# A nanobody interface on the endoribonuclease VapD

The target was the endoribonuclease VapD from Nostocales: MYAISFDMDIESLKQSYGDPYNNAYGEIKKVLSSHGFTRQQGSVYFGNESVNAVTCVLAVQDLSRRLPWFPVSVRDIRMLRIEENNDLLPAVQANLPNP

The starting nanobody, numbered sequentially along its chain like the target, was: QVQLVESGGGLVQAGDSLRLSCAASGRTDDLIELGWFRQAPGKERERVASIDVRDDSTDYADSVKGRFTISRDNAKRTLYLQMNTLKPEDTAVYYCAALNYRTDLYWGQGTQVTVSS

The predicted pose of the binder on its target:
Amino acid sequence: MYAISFDMDIESLKQSYGDPYNNAYGEIKKVLSSHGFTRQQGSVYFGNESVNAVTCVLAVQDLSRRLPWFPVSVRDIRMLRIEENNDLLPAVQANLPNP
Amino acid sequence: QVQLVESGGGLVQAGDSLRLSCAASGRTDDLIELGWFRQAPGKERERVASIDVRDDSTDYADSVKGRFTISRDNAKRTLYLQMNTLKPEDTAVYYCAALNYRTDLYWGQGTQVTVSS
Repeated sequence: MYAISFDMDIESLKQSYGDPYNNAYGEIKKVLSSHGFTRQQGSVYFGNESVNAVTCVLAVQDLSRRLPWFPVSVRDIRMLRIEENNDLLPAVQANLPNP
Repeated sequence: QVQLVESGGGLVQAGDSLRLSCAASGRTDDLIELGWFRQAPGKERERVASIDVRDDSTDYADSVKGRFTISRDNAKRTLYLQMNTLKPEDTAVYYCAALNYRTDLYWGQGTQVTVSS
């Protein structure tokens, strides 16, 4: 499974996108959703079963093409290959005695 | 710095088989993923099959699972797509793709596959 994680430069986003700059994240979500990504937390998006490394690159290129403010405002963007995605809520909620 | 050349396309009847080849040249030692994409007239390019260079895991579009097989021969620097039980909806230009660890994406010129009923 692949994920995309990004970080926006807020000052650059205010200058290039404008205010309220939070609306920019909705536009990013719309583009990434069209490429099979679903937002998990903040600016972390998980790809579905049809997403691979090539399609991650294509999705990011589409962000740059469709959102002219994105290239000048993004501080960092990563493609992550995830071997395992395990739910840790059971560990948080565990009521087991420590050995 | 990577050149990709597809071959093996053609006109076939429904139910026939074809094998596509993609010869890679140039700097191929830093590739992380290889794949086949296709584009039918009036449609967007879609993923058909991919192979992860690091662990050889493969992935297929639902529409081709069980009919198509991706493979590679490292000694020949060649990627293959074996296409069995071809259907008219498989008609498209087929493209080889390669991605390196710096996220440089390379495409071949494409090879036409036409499946008549």

Every structure and outcome described here came from computational prediction, and none was measured in a laboratory.

## CDR3 and CDR2 on the target's helix and strands

The first trial changed the binder's Ser57 to Pro in CDR2 and Leu105 to Asp in CDR3. Ser57 had grazed the target's Arg81, while Leu105 had packed against its helical residues Val54, Val57 and Leu58. The pair was predicted to be severely damaging, and the starting design remained the baseline. No reliable binding pose emerged. A charge on a nonpolar patch could have been responsible, as could proline's constraint on the backbone.

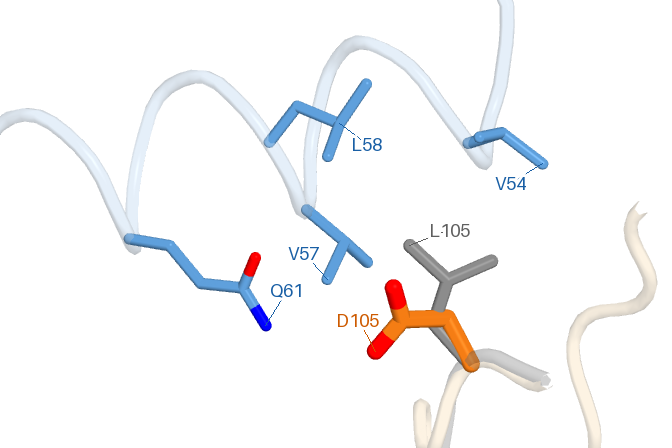
Leu105 to Asp, laid onto the earlier pose by the target's Val54, Val57, Leu58 and Gln61, with the old side chain gray, the new one orange and target residues blue. The close-ups each come from a single predicted structure, whose polar contacts are dashed; the text goes by what most predictions agree on, which may be fewer bonds.

The second trial combined Arg54 to Lys in CDR2 with Leu99 to Ile in CDR3. The binder's Arg54 had hydrogen-bonded to the target's Tyr2, close to the like charge of its Arg81, and Leu99 had rested on the target's Ala53, Val54 and Val57. Predicted affinity was lower, and the pair was dropped. The complex could not be placed with confidence, so the cause stayed unclear, although both mutations were chemically conservative.

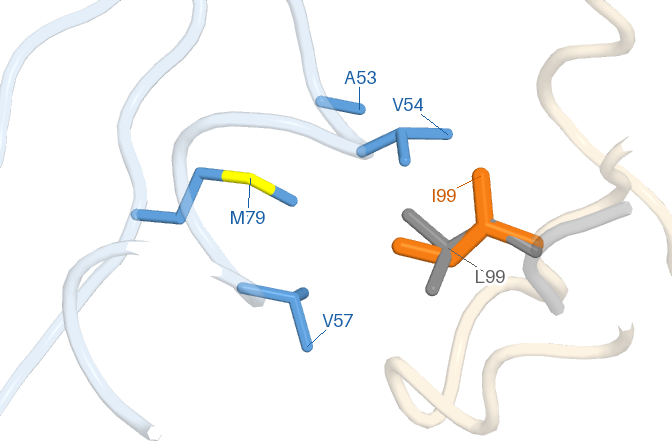
Leu99 to Ile beside the target's Ala53, Val54, Val57 and Met79.

Next, the binder's Ser57, at the fringe of the target's Arg81, was changed to Thr alone. The mutation was predicted to be tolerated, with essentially no change, and the baseline kept serine. Threonine made the same glancing contact, suggesting that its extra methyl group had little to do.

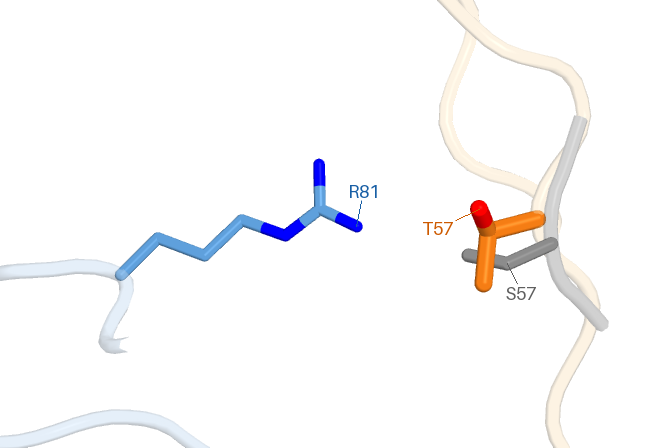
Ser57 to Thr near the target's Arg81.

Asp52 to His altered a CDR2 residue that had formed a hydrogen bond with the target's Tyr2 and a salt bridge with its Arg81. This was predicted to strengthen binding, and His52 entered the baseline. The histidine packed against Arg81 in place of those polar contacts. A flat ring can lie along an arginine side chain, and here that may have been worth more than an exposed ion pair.

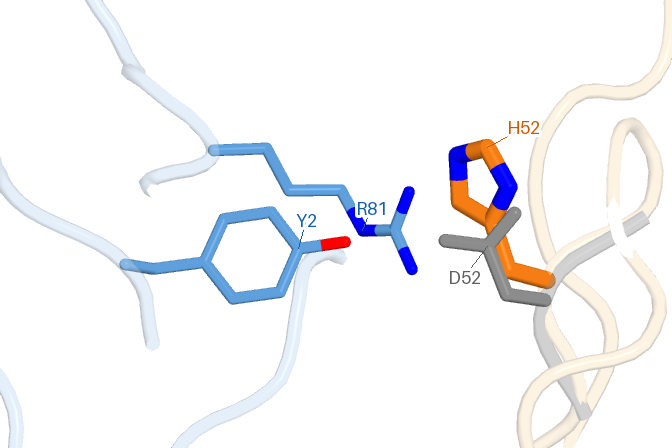
Asp52 to His with the target's Tyr2 and Arg81.

The following trial changed the binder's Leu105 to Met, where leucine had covered the target's Val54, Val57 and Leu58. The modelled interface deteriorated, so leucine stayed. Methionine reached Val57 and Leu58 but missed Val54, and the binder's framework residue Trp107 lost its contact with Leu58. The flexible, unbranched chain probably filled this patch less well.

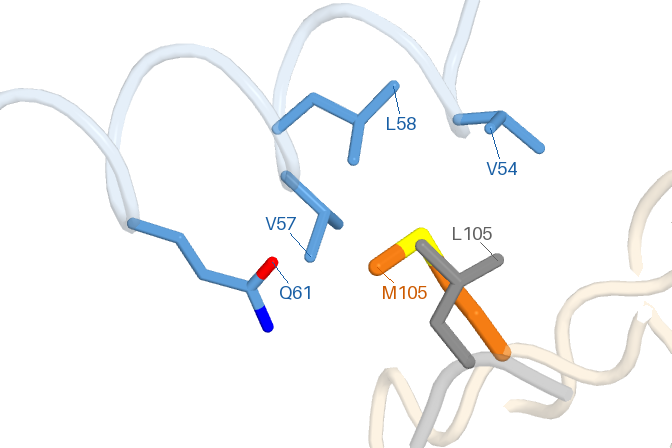
Leu105 to Met against the target's Val54, Val57, Leu58 and Gln61.

Two binder mutations then came together, Ser57 to Glu and Asp104 to Glu. In the current baseline Ser57 had hydrogen-bonded to the target's Arg81, whereas Asp104 in CDR3 had no persistent partner on the target. Predicted affinity was higher, and both were carried forward. Glu57 formed a salt bridge with Arg81, while Glu104 still made no stable contact. The ion pair offered a plausible explanation, but neither mutation was tested alone.

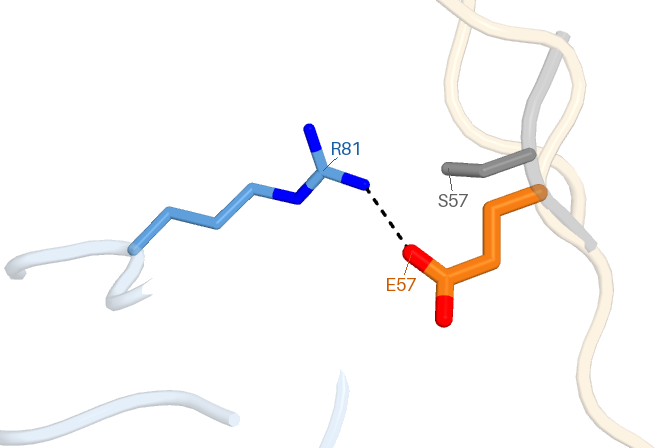
Ser57 to Glu beside the target's Arg81.

His52 to Glu replaced a binder ring that by now hydrogen-bonded to the target's Tyr2 and Arg81 and packed on the latter. It was expected to hurt considerably and was not retained. Glutamate touched both residues and kept the hydrogen bond to Tyr2, but formed no salt bridge. The binder's Glu33 gained contacts with the target's Asn52 and Val54, while the binder's Arg47 left the target's Thr55. Losing the ring and crowding another acid near the binder's Asp55 and Glu57 may both have counted.

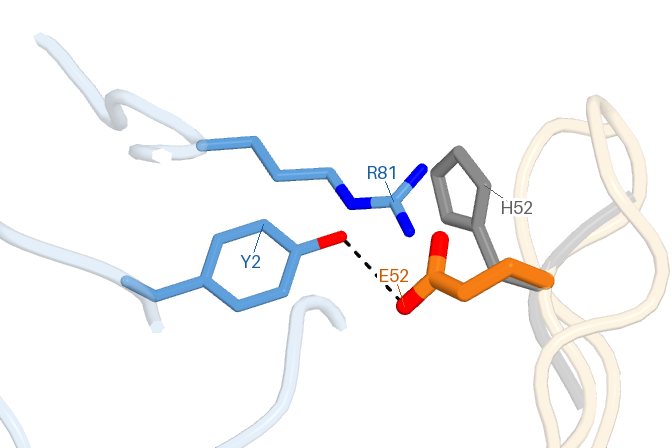
His52 to Glu with the target's Tyr2 and Arg81.

## CDR3 and CDR1 near the start of the helix

The binder's Leu99, which had packed on the target's Ala53, Val54 and Val57, was changed to Glu. Predicted affinity was far lower, and the baseline stood. The variant had no dependable pose. These nonpolar side chains could offer a carboxylate nothing in exchange for its lost water, which probably explained the result.

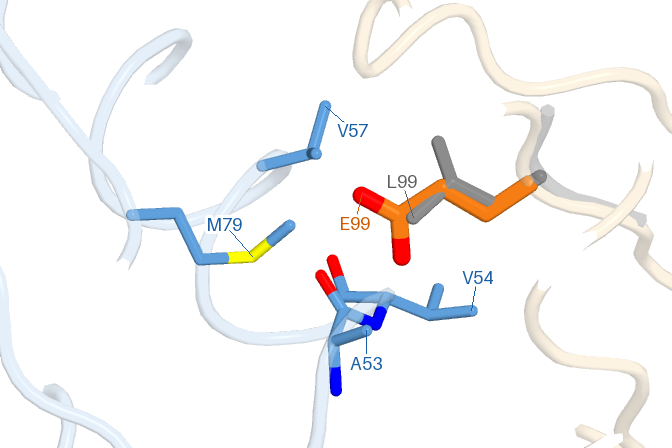
Leu99 to Glu, laid onto the earlier pose by the target's Ala53, Val54, Val57 and Met79.

In CDR1, Ile32 to Pro was paired with Glu33 to Pro. Ile32 had only brushed the target's Met79. Glu33 had packed on the target's Asn52 and Ala53 and hydrogen-bonded to its Tyr2 and the backbone of Ala53. The modelled interface deteriorated sharply, and both mutations were discarded. No convincing pose was found. Consecutive prolines may have distorted the loop, besides removing a carboxylate suited to the free backbone amides at the start of a helix.

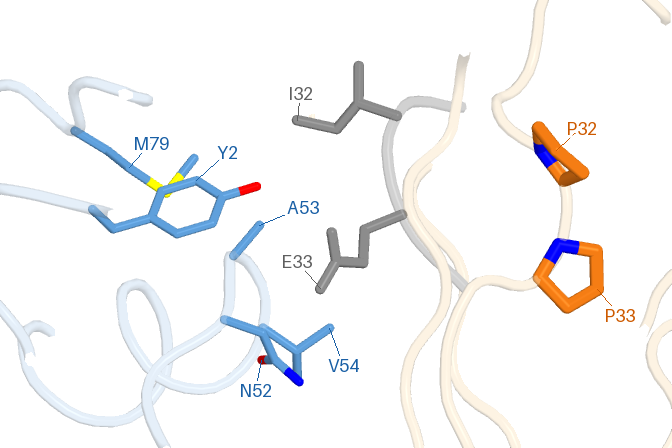
Ile32 to Pro and Glu33 to Pro, laid onto the earlier pose by the target's Tyr2, Asn52, Ala53, Val54 and Met79.

Another trial joined the binder mutations Ile32 to Met and Glu57 to Thr. The isoleucine had been in marginal contact with the target's Met79, and the glutamate had been ion-paired with its Arg81. The combination was predicted to be advantageous and became the baseline. Met32 packed on Met79, Thr57 hydrogen-bonded to Arg81, and the binder's Glu33 added a hydrogen bond to the backbone of the target's Val54. Methionine's longer reach may have helped, though the credit could not be divided. The salt bridge from position 57 was evidently dispensable in this combination.

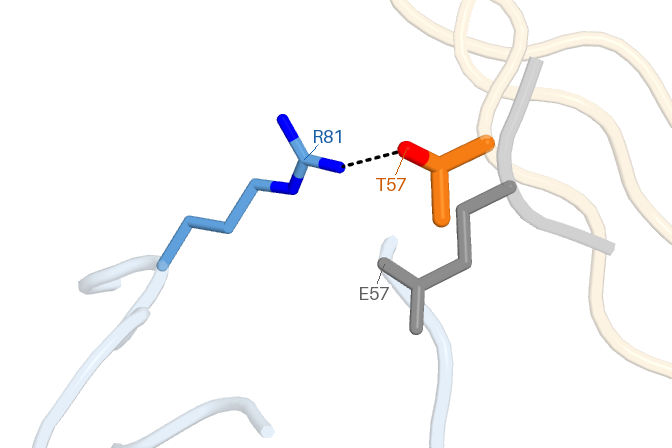
Glu57 to Thr beside the target's Arg81.

## CDR2 around the target's Arg81 and Asn52

His52 to Asp and Thr57 to Ser together restored two of the binder's starting residues. Both outgoing side chains had hydrogen-bonded to the target's Arg81, and the histidine had also packed on it. The reversal was predicted to weaken binding greatly and was set aside. Asp52 regained its salt bridge and the binder's Glu33 bonded to the target's Asn52, but Ser57 made no lasting contact. The result fitted the earlier preference for histidine, although the loss of threonine may have contributed.

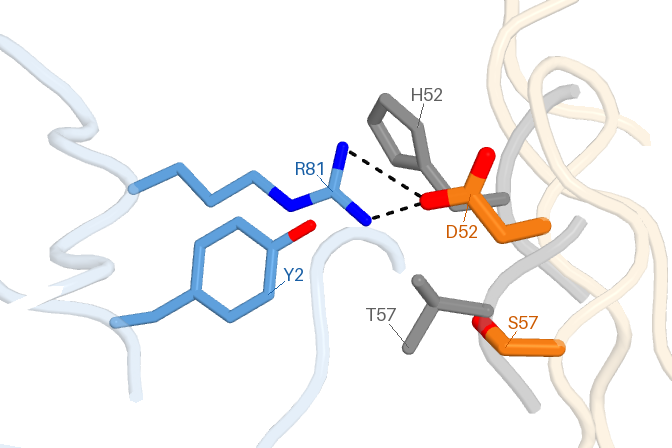
His52 to Asp and Thr57 to Ser with the target's Tyr2 and Arg81.

Asp59 to Tyr enlarged a CDR2 residue that had lightly touched the target's Asn52. Predicted affinity was lower, leaving the baseline unchanged. Tyrosine packed on the target's Tyr2 and Asn52, but the binder's Phe37 and Leu105 lost contact with the target's Thr55 and Val57, respectively. The ring may have won its local contacts by shifting the binder on the helix.

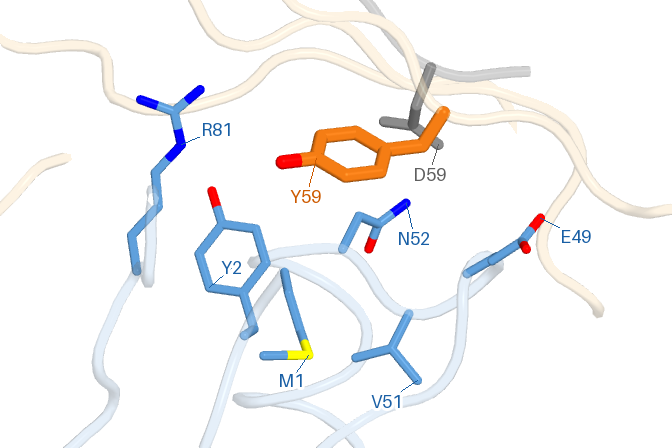
Asp59 to Tyr among the target's Met1, Tyr2, Glu49, Val51, Asn52 and Arg81.

The binder's Asp55, a salt-bridge partner of the target's Arg81, was then changed to Met. This was expected to hurt, and aspartate was kept. Methionine packed on the arginine, but the ion pair disappeared, as did the hydrogen bond from the binder's His52 to Arg81. The charge at position 55 may have held the arginine where its other partners could reach it.

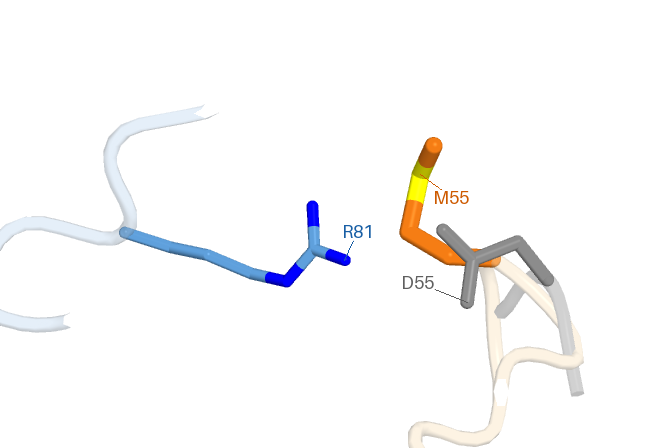
Asp55 to Met beside the target's Arg81.

His52 to Glu was tried again, now in a binder carrying Met32 and Thr57, where histidine had both packed on and hydrogen-bonded to the target's Arg81. The mutation was predicted to be damaging and was not adopted. Glutamate packed on Arg81 but bonded to the target's Tyr2 instead, and the binder's Glu33 gained a hydrogen bond to the target's Asn52. With Glu57 gone, crowding by that acid could not explain the loss, which pointed to the value of histidine itself.

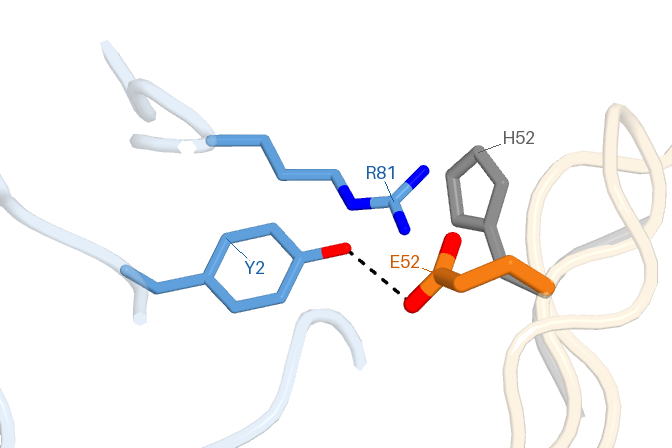
His52 to Glu between the target's Tyr2 and Arg81.

## The helix face and the loop before it

The next trial changed the binder's Met32 to Leu and Leu105 to Phe. Met32 had lain against the target's Met79, and Leu105 against its Val54, Val57 and Leu58. Together they were predicted to be highly damaging, so neither was kept. Phe105 touched the same residues, whereas Leu32 left Met79 for the target's Ala53. The binder's Glu33, Phe37 and Arg47 lost contacts with the target's Val54 backbone, Thr55 and Ser50, respectively, although Glu33 and Thr103 gained others. Either change of shape could have unsettled the fit.

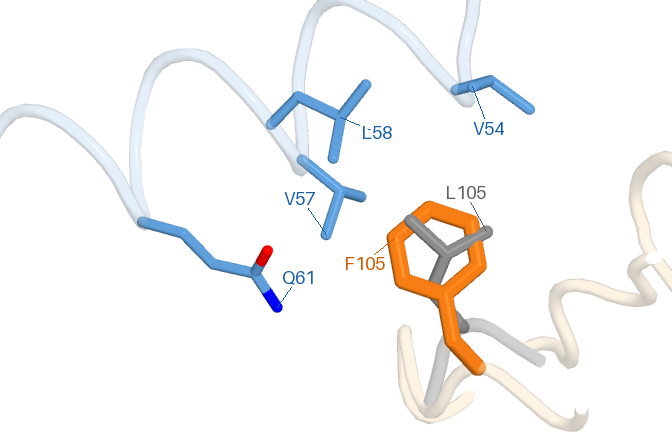
Leu105 to Phe against the target's Val54, Val57, Leu58 and Gln61.

Asp59 to Phe returned to the binder position that had just skimmed the target's Asn52. The modelled interface deteriorated, and Asp59 remained. Phenylalanine only brushed the target's Glu49, Val51 and Asn52, while the binder's Phe37 again lost contact with the target's Thr55. Since tyrosine had fared similarly, this largely polar edge seemed to suit a small polar residue better than an aromatic ring.

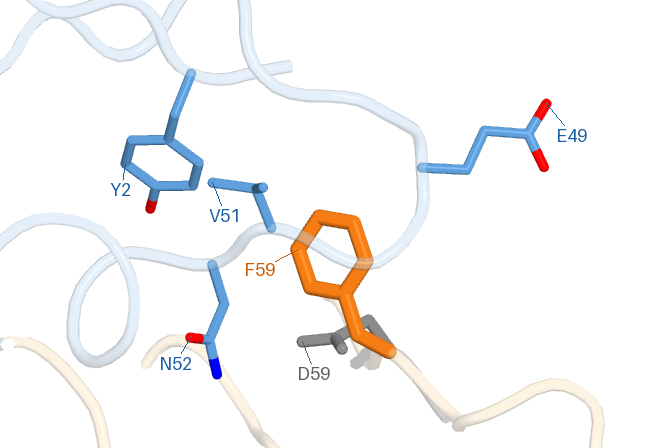
Asp59 to Phe near the target's Tyr2, Glu49, Val51 and Asn52.

The binder's Ser50 in CDR2, which had hydrogen-bonded to the target's Asn52, was changed to Phe. This was expected to help, and it joined the baseline. The ring packed on the target's Asn52 and Val54, the binder's Asp59 now hydrogen-bonded to Asn52, and the binder's Arg47 gained a hydrogen bond to the target's Ser50. Phenylalanine probably filled space that serine had left open. The binder's Phe37 lost the target's Thr55 here too, so that loss alone was unlikely to explain the results at position 59.

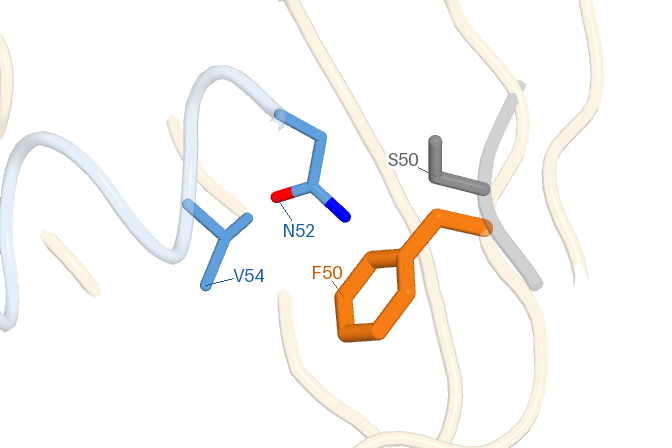
Ser50 to Phe with the target's Asn52 and Val54.

Phe50 to Tyr added a hydroxyl to the binder ring that had packed on the target's Asn52 and Val54. Predicted affinity was lower, and phenylalanine stayed. Tyr50 kept Asn52 but lost Val54, as did the packing of the binder's Glu33, and the new hydrogen bonds from the binder's Arg47 and Asp59 vanished. The binder's Glu33 bonded to Asn52 and its Phe37 regained the target's Thr55, apparently without compensating. Accommodating the hydroxyl may have pushed the ring off the valine.

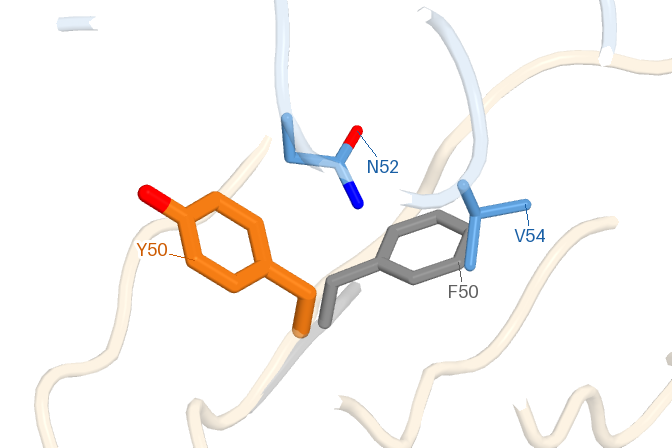
Phe50 to Tyr with the target's Asn52 and Val54.

## The resulting complex and the target's preferences

The best design overall carried Ile32 to Met, Ser50 to Phe, Asp52 to His, Ser57 to Thr and Asp104 to Glu. Its interface was modelled with confidence, and its predicted affinity was far higher than that of the starting nanobody.

Its sequence was: QVQLVESGGGLVQAGDSLRLSCAASGRTDDLMELGWFRQAPGKERERVAFIHVRDDTTDYADSVKGRFTISRDNAKRTLYLQMNTLKPEDTAVYYCAALNYRTELYWGQGTQVTVSS

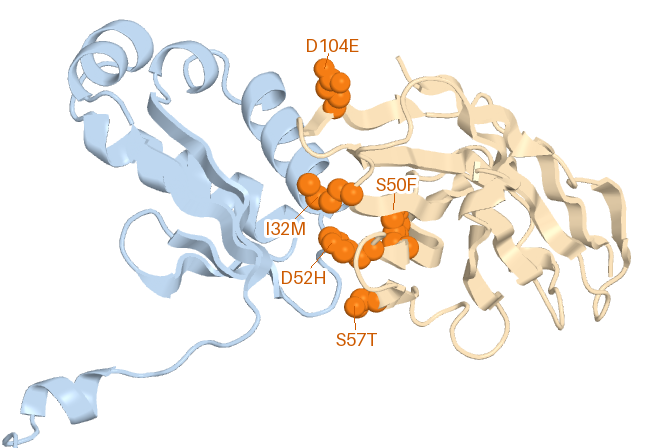
The final complex, with the target pale blue, the binder pale orange and the side chains that differ from the start as orange spheres.

The predictions favored closely fitted nonpolar side chains over the target's Ala53, Val54, Val57 and Leu58, supplied by the binder's Leu99, Leu105, Phe50 and Phe37. Around the target's Arg81 they favored a mixture from the binder: histidine at 52 for packing and hydrogen bonding, an acid at 55 for the salt bridge, and a polar partner such as threonine at 57.

The binder's Glu33 bonded to the helix backbone, while its Arg47 and Asp59 engaged the target's Ser50 and Asn52, respectively. The binder's Met32 covered the target's Met79, though its benefit was never isolated, and Glu104 had no evident role.

On the binder, the predictions argued against acids at 52 or 99, methionine at 55 or 105, aromatic rings at 59 and tyrosine at 50. Prolines in CDR1 or CDR2, Lys54, Ile99, Leu32, and Asp or Phe at 105 called for caution, having been tested only in pairs that fared poorly.